Design review of a minibinder against UPF0102 protein EPN81_02375

The target is UPF0102 protein EPN81_02375, from the Patescibacteria group.

Target sequence: MDDRRRFGNAGEQLAAEFLQSQGLRVIERQYKKTFGEIDLICQDGDEVVFVEVKSRSTFAFGYPEDSVTPQKIRHILRVAQGYLLETKQAHLPWRIDVLAIEFQEAPPKITHIKNIDIPERFW

Starting binder sequence: SRLEKIRRLLMKMAFTVPLLPPQSIQQIKEAKEEIEKQDLSEEEKLELILEAAKELVKQNSEDMLKNFERLKKANQ

Nothing here is measured: every structure and every outcome is a computed prediction.

With R8K and M11V, the binder's predicted hold on the target is essentially unchanged, and the starting design remains the reference. In helix 1, R8 forms a salt bridge with target D117 and a hydrogen bond to the backbone of target N115, whereas K8 only grazes D117. V11 keeps methionine's contact with target W123 but not with E120. New contacts with target T34 and F35 may offset these losses.

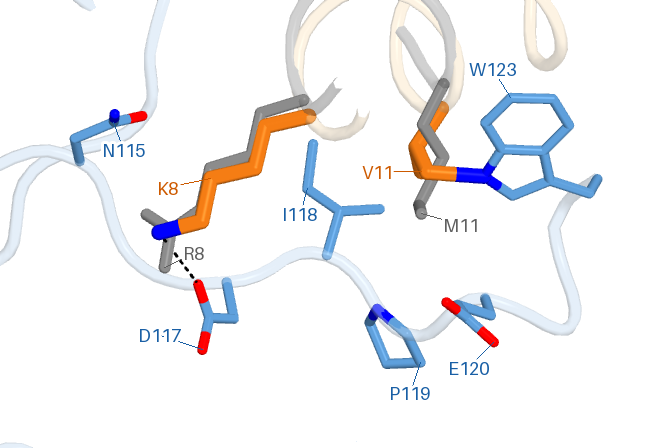
R8K and M11V near target N115, D117, E120 and W123, with old side chains in gray, new ones in orange and target residues in blue. Dashes in these pictures mark polar contacts in a single prediction; a bond that most other predictions lack is treated as absent in the text.

The mutant bearing M11T and T16F outperforms the reference in predicted binding and replaces it. T11 retains target W123 and gives up E120. Further along helix 1, T16 hardly reaches the target, while F16 rests against its Q81, L84, L85, A90 and W94. An aromatic ring filling this largely hydrophobic patch probably explains the gain, although neither edit is tested alone.

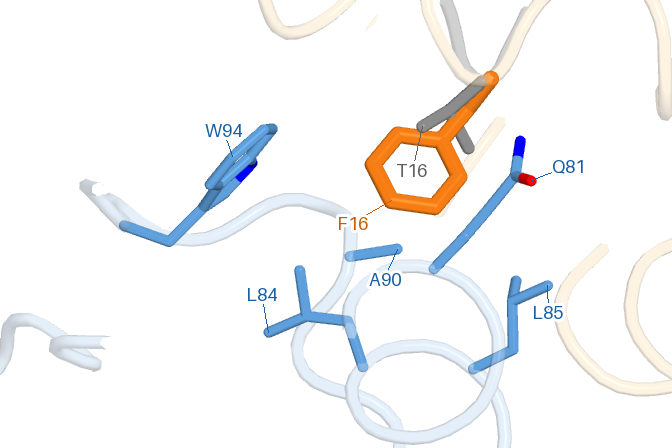
T16F among target Q81, L84, L85, A90 and W94.

Against the reference, the helix 3 pair F68M and K72R likely ties on predicted binding, and is not kept. M68 still meets target Q81 and G82 but loses the ring's contacts with F35 and L85. R72 lies against target F35 as the lysine does. The reduced packing has no evident cost.

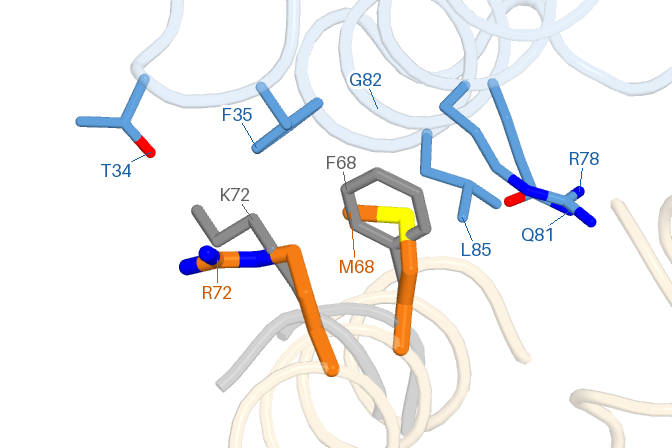
F68M and K72R beside target F35, R78, Q81, G82 and L85.

In this model, T11K appears to leave the binder far worse at binding the target, so T11 stays. Threonine sits against target W123, while the mutant has no reliable placement. Another positive charge may be unwelcome so close to the binder's own R8 and K12.

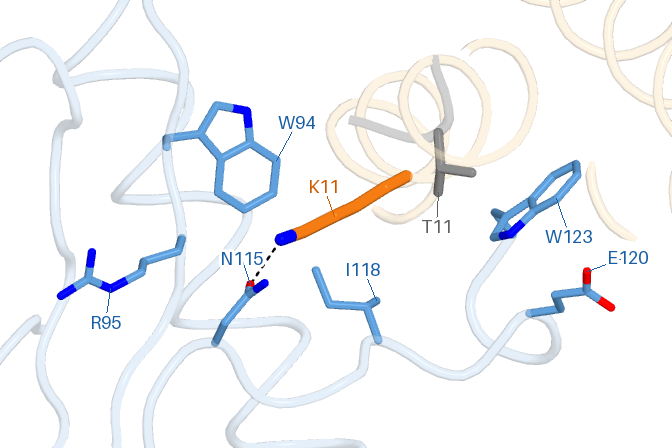
T11K near target R95, I118, E120 and W123.

What T11L, S61P and M64I produce is much weaker predicted binding, and they are dropped. L11 adds target E120 to the W123 contact, P61 leans on target K88 where serine only brushes it, and I64 keeps methionine's contact with target L85. Elsewhere, binder R8, L19 and F68 lose contacts with target N115, Q81 and F35, respectively. Proline lacks a backbone amide hydrogen and may distort helix 3, but its effect is not isolated.

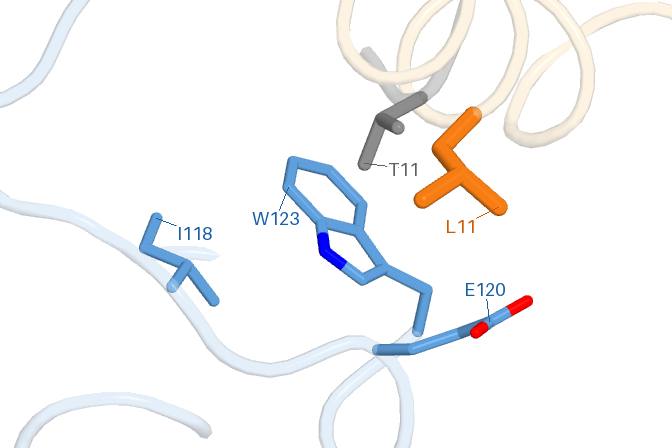
T11L beside target I118, E120 and W123.

With K12M, the modelled hold on the target loosens sharply, and the reference stands. In helix 1, K12 hydrogen-bonds to target N115 and the backbone of W94, while lying along W94 and I118. Methionine has a similar reach but cannot donate those bonds, which may be why the mutant finds no convincing position.

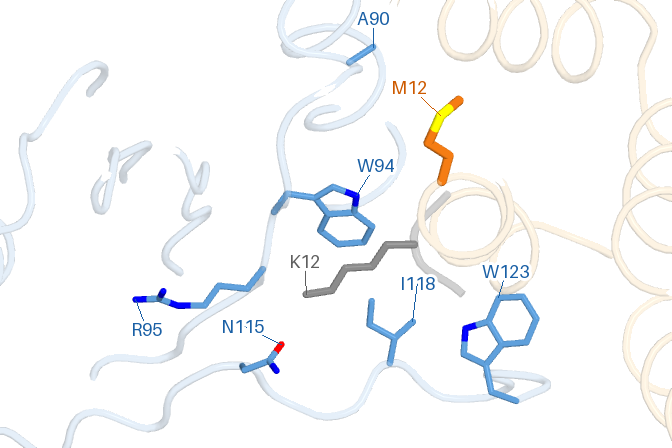
K12M among target W94, N115, I118 and W123.

The binder bearing K12L and K54E falls far short of the reference in the prediction and is set aside. Its complex is too uncertain to yield contacts. K54, in helix 3, only skims target H91 in the reference, so the loss of K12's hydrogen bonds is the likelier cause, in line with K12M.

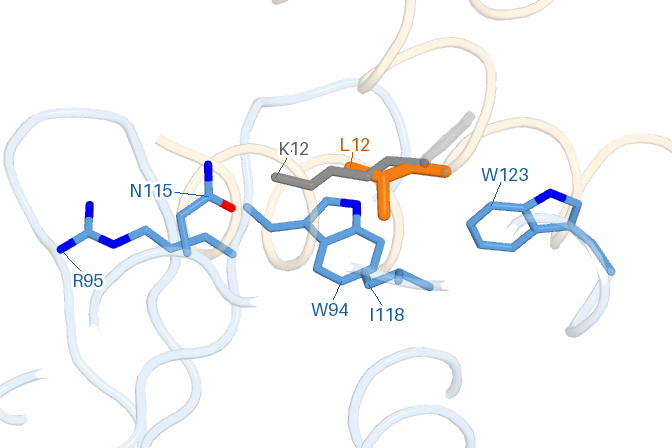
K12L laid onto the reference pose, near target W94, N115, I118 and W123.

Against the reference, K72I likely wins on predicted binding, and it is carried forward. Near the end of helix 3, isoleucine keeps the lysine's contact with target F35 and adds R78. A branched hydrophobic side chain plausibly suits both the aromatic ring and the arginine's aliphatic stem, and it removes a positive charge from beside R78.

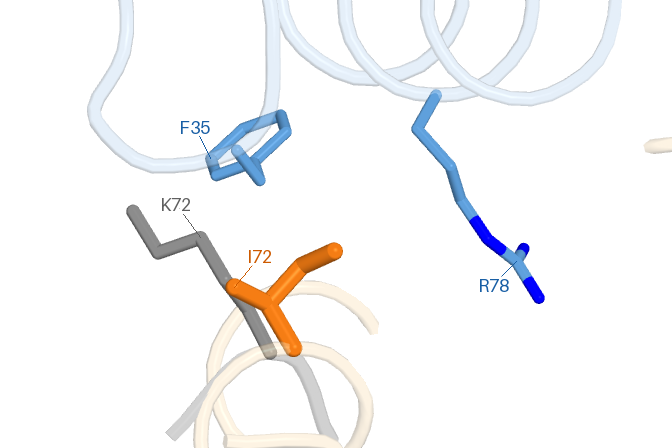
K72I beside target F35 and R78.

In this model, K12V appears to make the binder much worse at binding, so K12 is retained. The lysine contacts target W94, N115 and W123, whereas the mutant cannot be placed with confidence. Valine, like methionine and leucine, has no side-chain donor, which again suggests that the amino group matters.

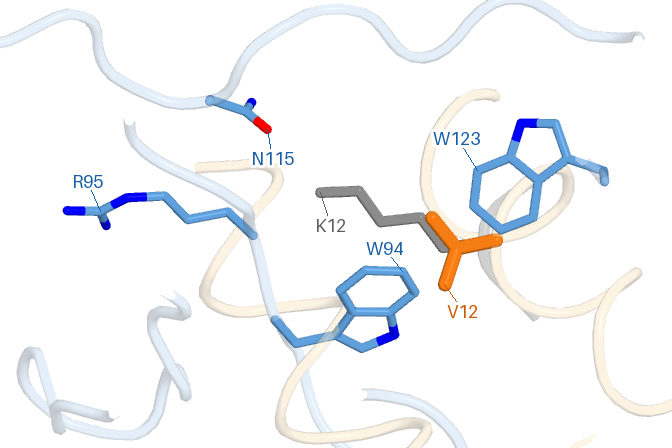
K12V laid onto the reference pose, near target W94, R95, N115 and W123.

What L19T produces is essentially unaltered predicted binding, and the reference keeps L19. This helix 1 leucine rests on target Q81, which the shorter threonine scarcely reaches. Binder F15 picks up target F122, and binder P18 and F68 pick up target W123, perhaps making up the difference.

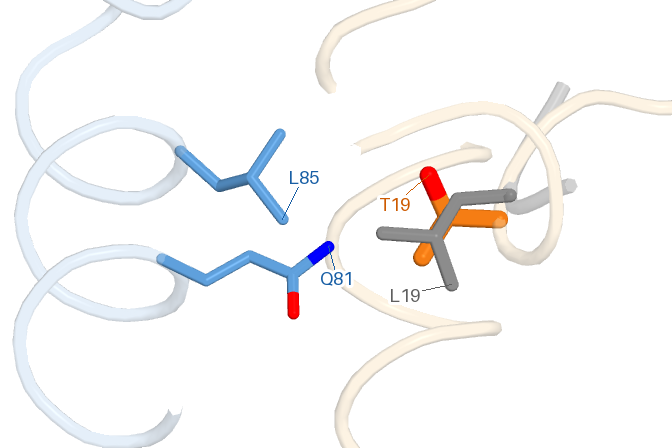
L19T near target Q81 and L85.

With K58E and M64K, the predicted hold loosens greatly, and the pair is discarded. In the reference, these helix 3 residues lie against target H91 and L85, respectively, but the mutant has no dependable bound arrangement. Putting a charge against hydrophobic L85 could be costly, though this mutant cannot separate the edits.

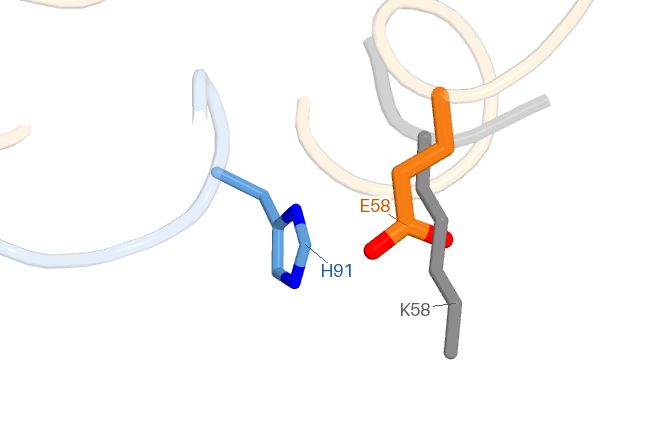
K58E beside target H91.

The mutant bearing F15H, K54R and L65H underperforms the reference by a wide computed margin and is not kept. F15 nestles against target L77, Q81 and W123, L65 meets target L85 and E86, and K54 is marginal. The new contacts cannot be read reliably. Polar histidines probably replace the hydrophobic packing poorly, but no single edit can be blamed.

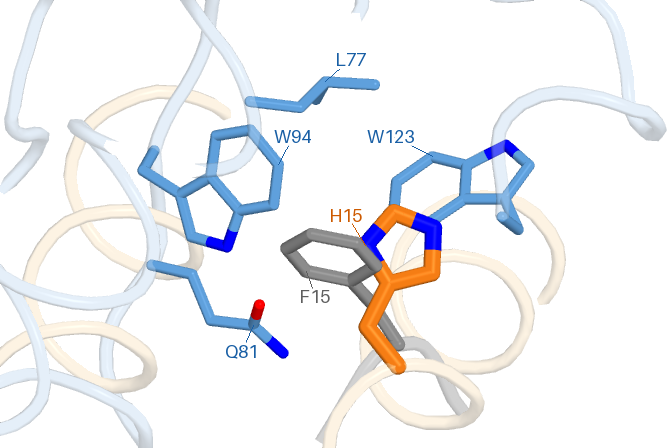
F15H laid onto the reference pose, among target L77, Q81, W94 and W123.

Against the reference, the combination of D39N, E47K and K58E likely wins on predicted binding, and it becomes the new reference. Binder positions 39, in a loop, and 47, in helix 3, make no lasting target contact before or after. E58 keeps the lysine's packing against target H91 and adds a hydrogen bond to it, while binder R8 gains one to the backbone of target I116. A carboxylate pairing with histidine is a plausible source of the gain, though the other edits may contribute. The result also points to M64K as the likelier problem in the earlier pairing with K58E.

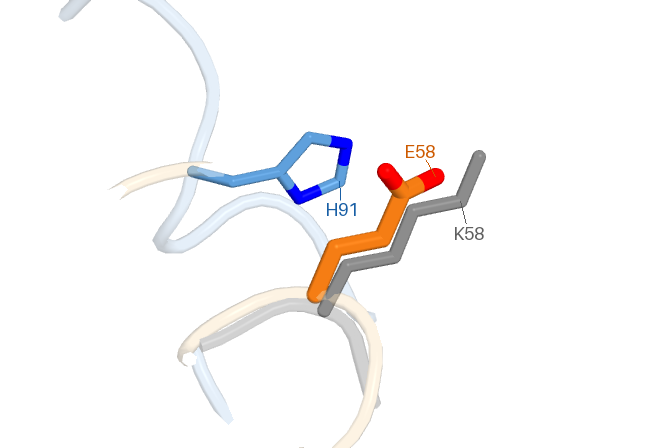
K58E next to target H91.

In this model, S61P and M64K appear to leave the binder far worse at binding, and neither is adopted. S61 lightly touches target L85 and K88, and M64 rests on L85, while the mutant gives no trustworthy complex. Both edits occur in earlier large losses, consistent with a disturbed helix and a misplaced charge, although neither is tested alone.

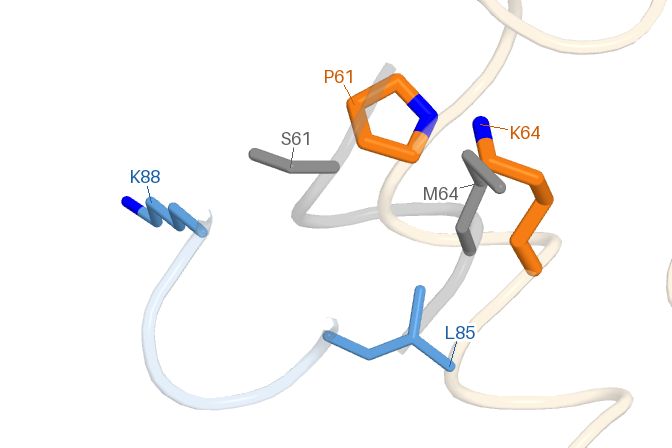
S61P and M64K near target L85 and K88.

What T11F and F16Y produce is much weaker modelled binding, so the reference holds. F11 leaves target W123 and merely brushes E120. Y16 keeps target L85 and A90 but loses Q81, L84 and W94, and binder R8, K12 and F15 also shed contacts. The added hydroxyl may fit poorly in the hydrophobic patch, and the rigid ring at position 11 may also displace helix 1.

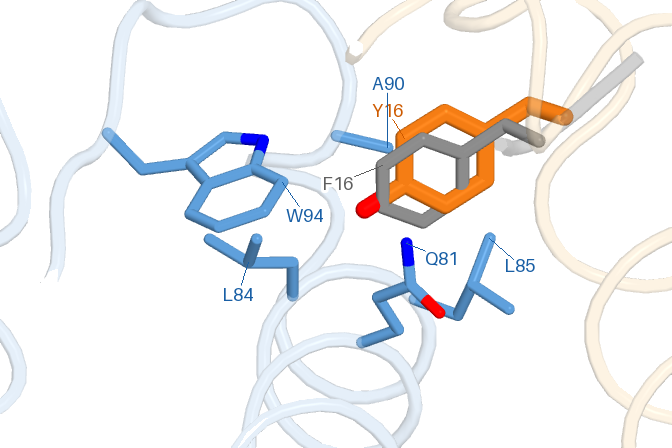
F16Y among target Q81, L84, L85, A90 and W94.

With R8Y, T11W and F15V, the predicted hold loosens, and the edits are dropped. Y8 hydrogen-bonds to target N115 but lacks the arginine's contacts with I116 and D117. W11 trades target W123 for E120. V15 keeps target Q81 and W123, including the backbone hydrogen bond to Q81, but no longer reaches L77 or W94. Any of these changes could contribute.

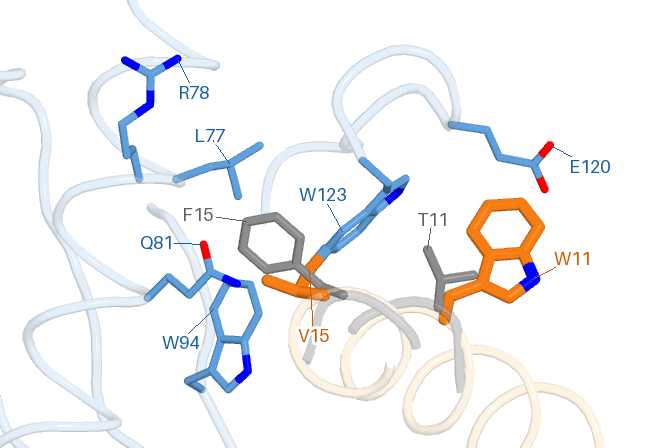
F15V and T11W near target L77, Q81, W94, E120 and W123.

The best design overall carries M11T, T16F, D39N, E47K, K58E and K72I. It is predicted to bind far better than the starting design, with a confidently modelled interface.

Final binder sequence: SRLEKIRRLLTKMAFFVPLLPPQSIQQIKEAKEEIEKQNLSEEEKLKLILEAAKELVEQNSEDMLKNFERLIKANQ

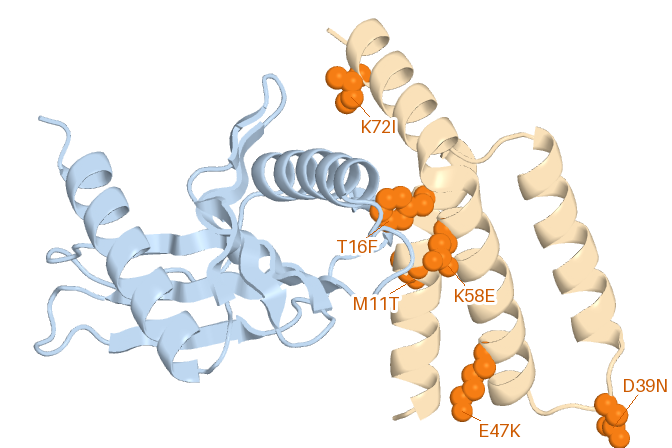
The whole final complex, with the target in pale blue, the binder in pale orange and side chains that differ from the start as orange spheres.

On binder helix 1, the predictions favor lysine at position 12, bonded to target W94 and N115, and phenylalanines at 15 and 16, covering the surface around target L77, Q81, L84, L85 and W94. Threonine serves at position 11 against target W123, while binder R8 and L19 seem more open to change. On helix 3, they favor hydrophobic residues at 64 and 65 against target L85, isoleucine at 72 against target F35 and R78, and probably glutamate at 58 beside target H91.

The clearest things to avoid in the binder are a nonpolar replacement for K12 and a lysine at 11. On the less direct evidence of combined edits, the predictions also disfavor proline at 61, lysine at 64, aromatic rings at 11, a smaller side chain at 15, and more polar ones at 15, 16 or 65.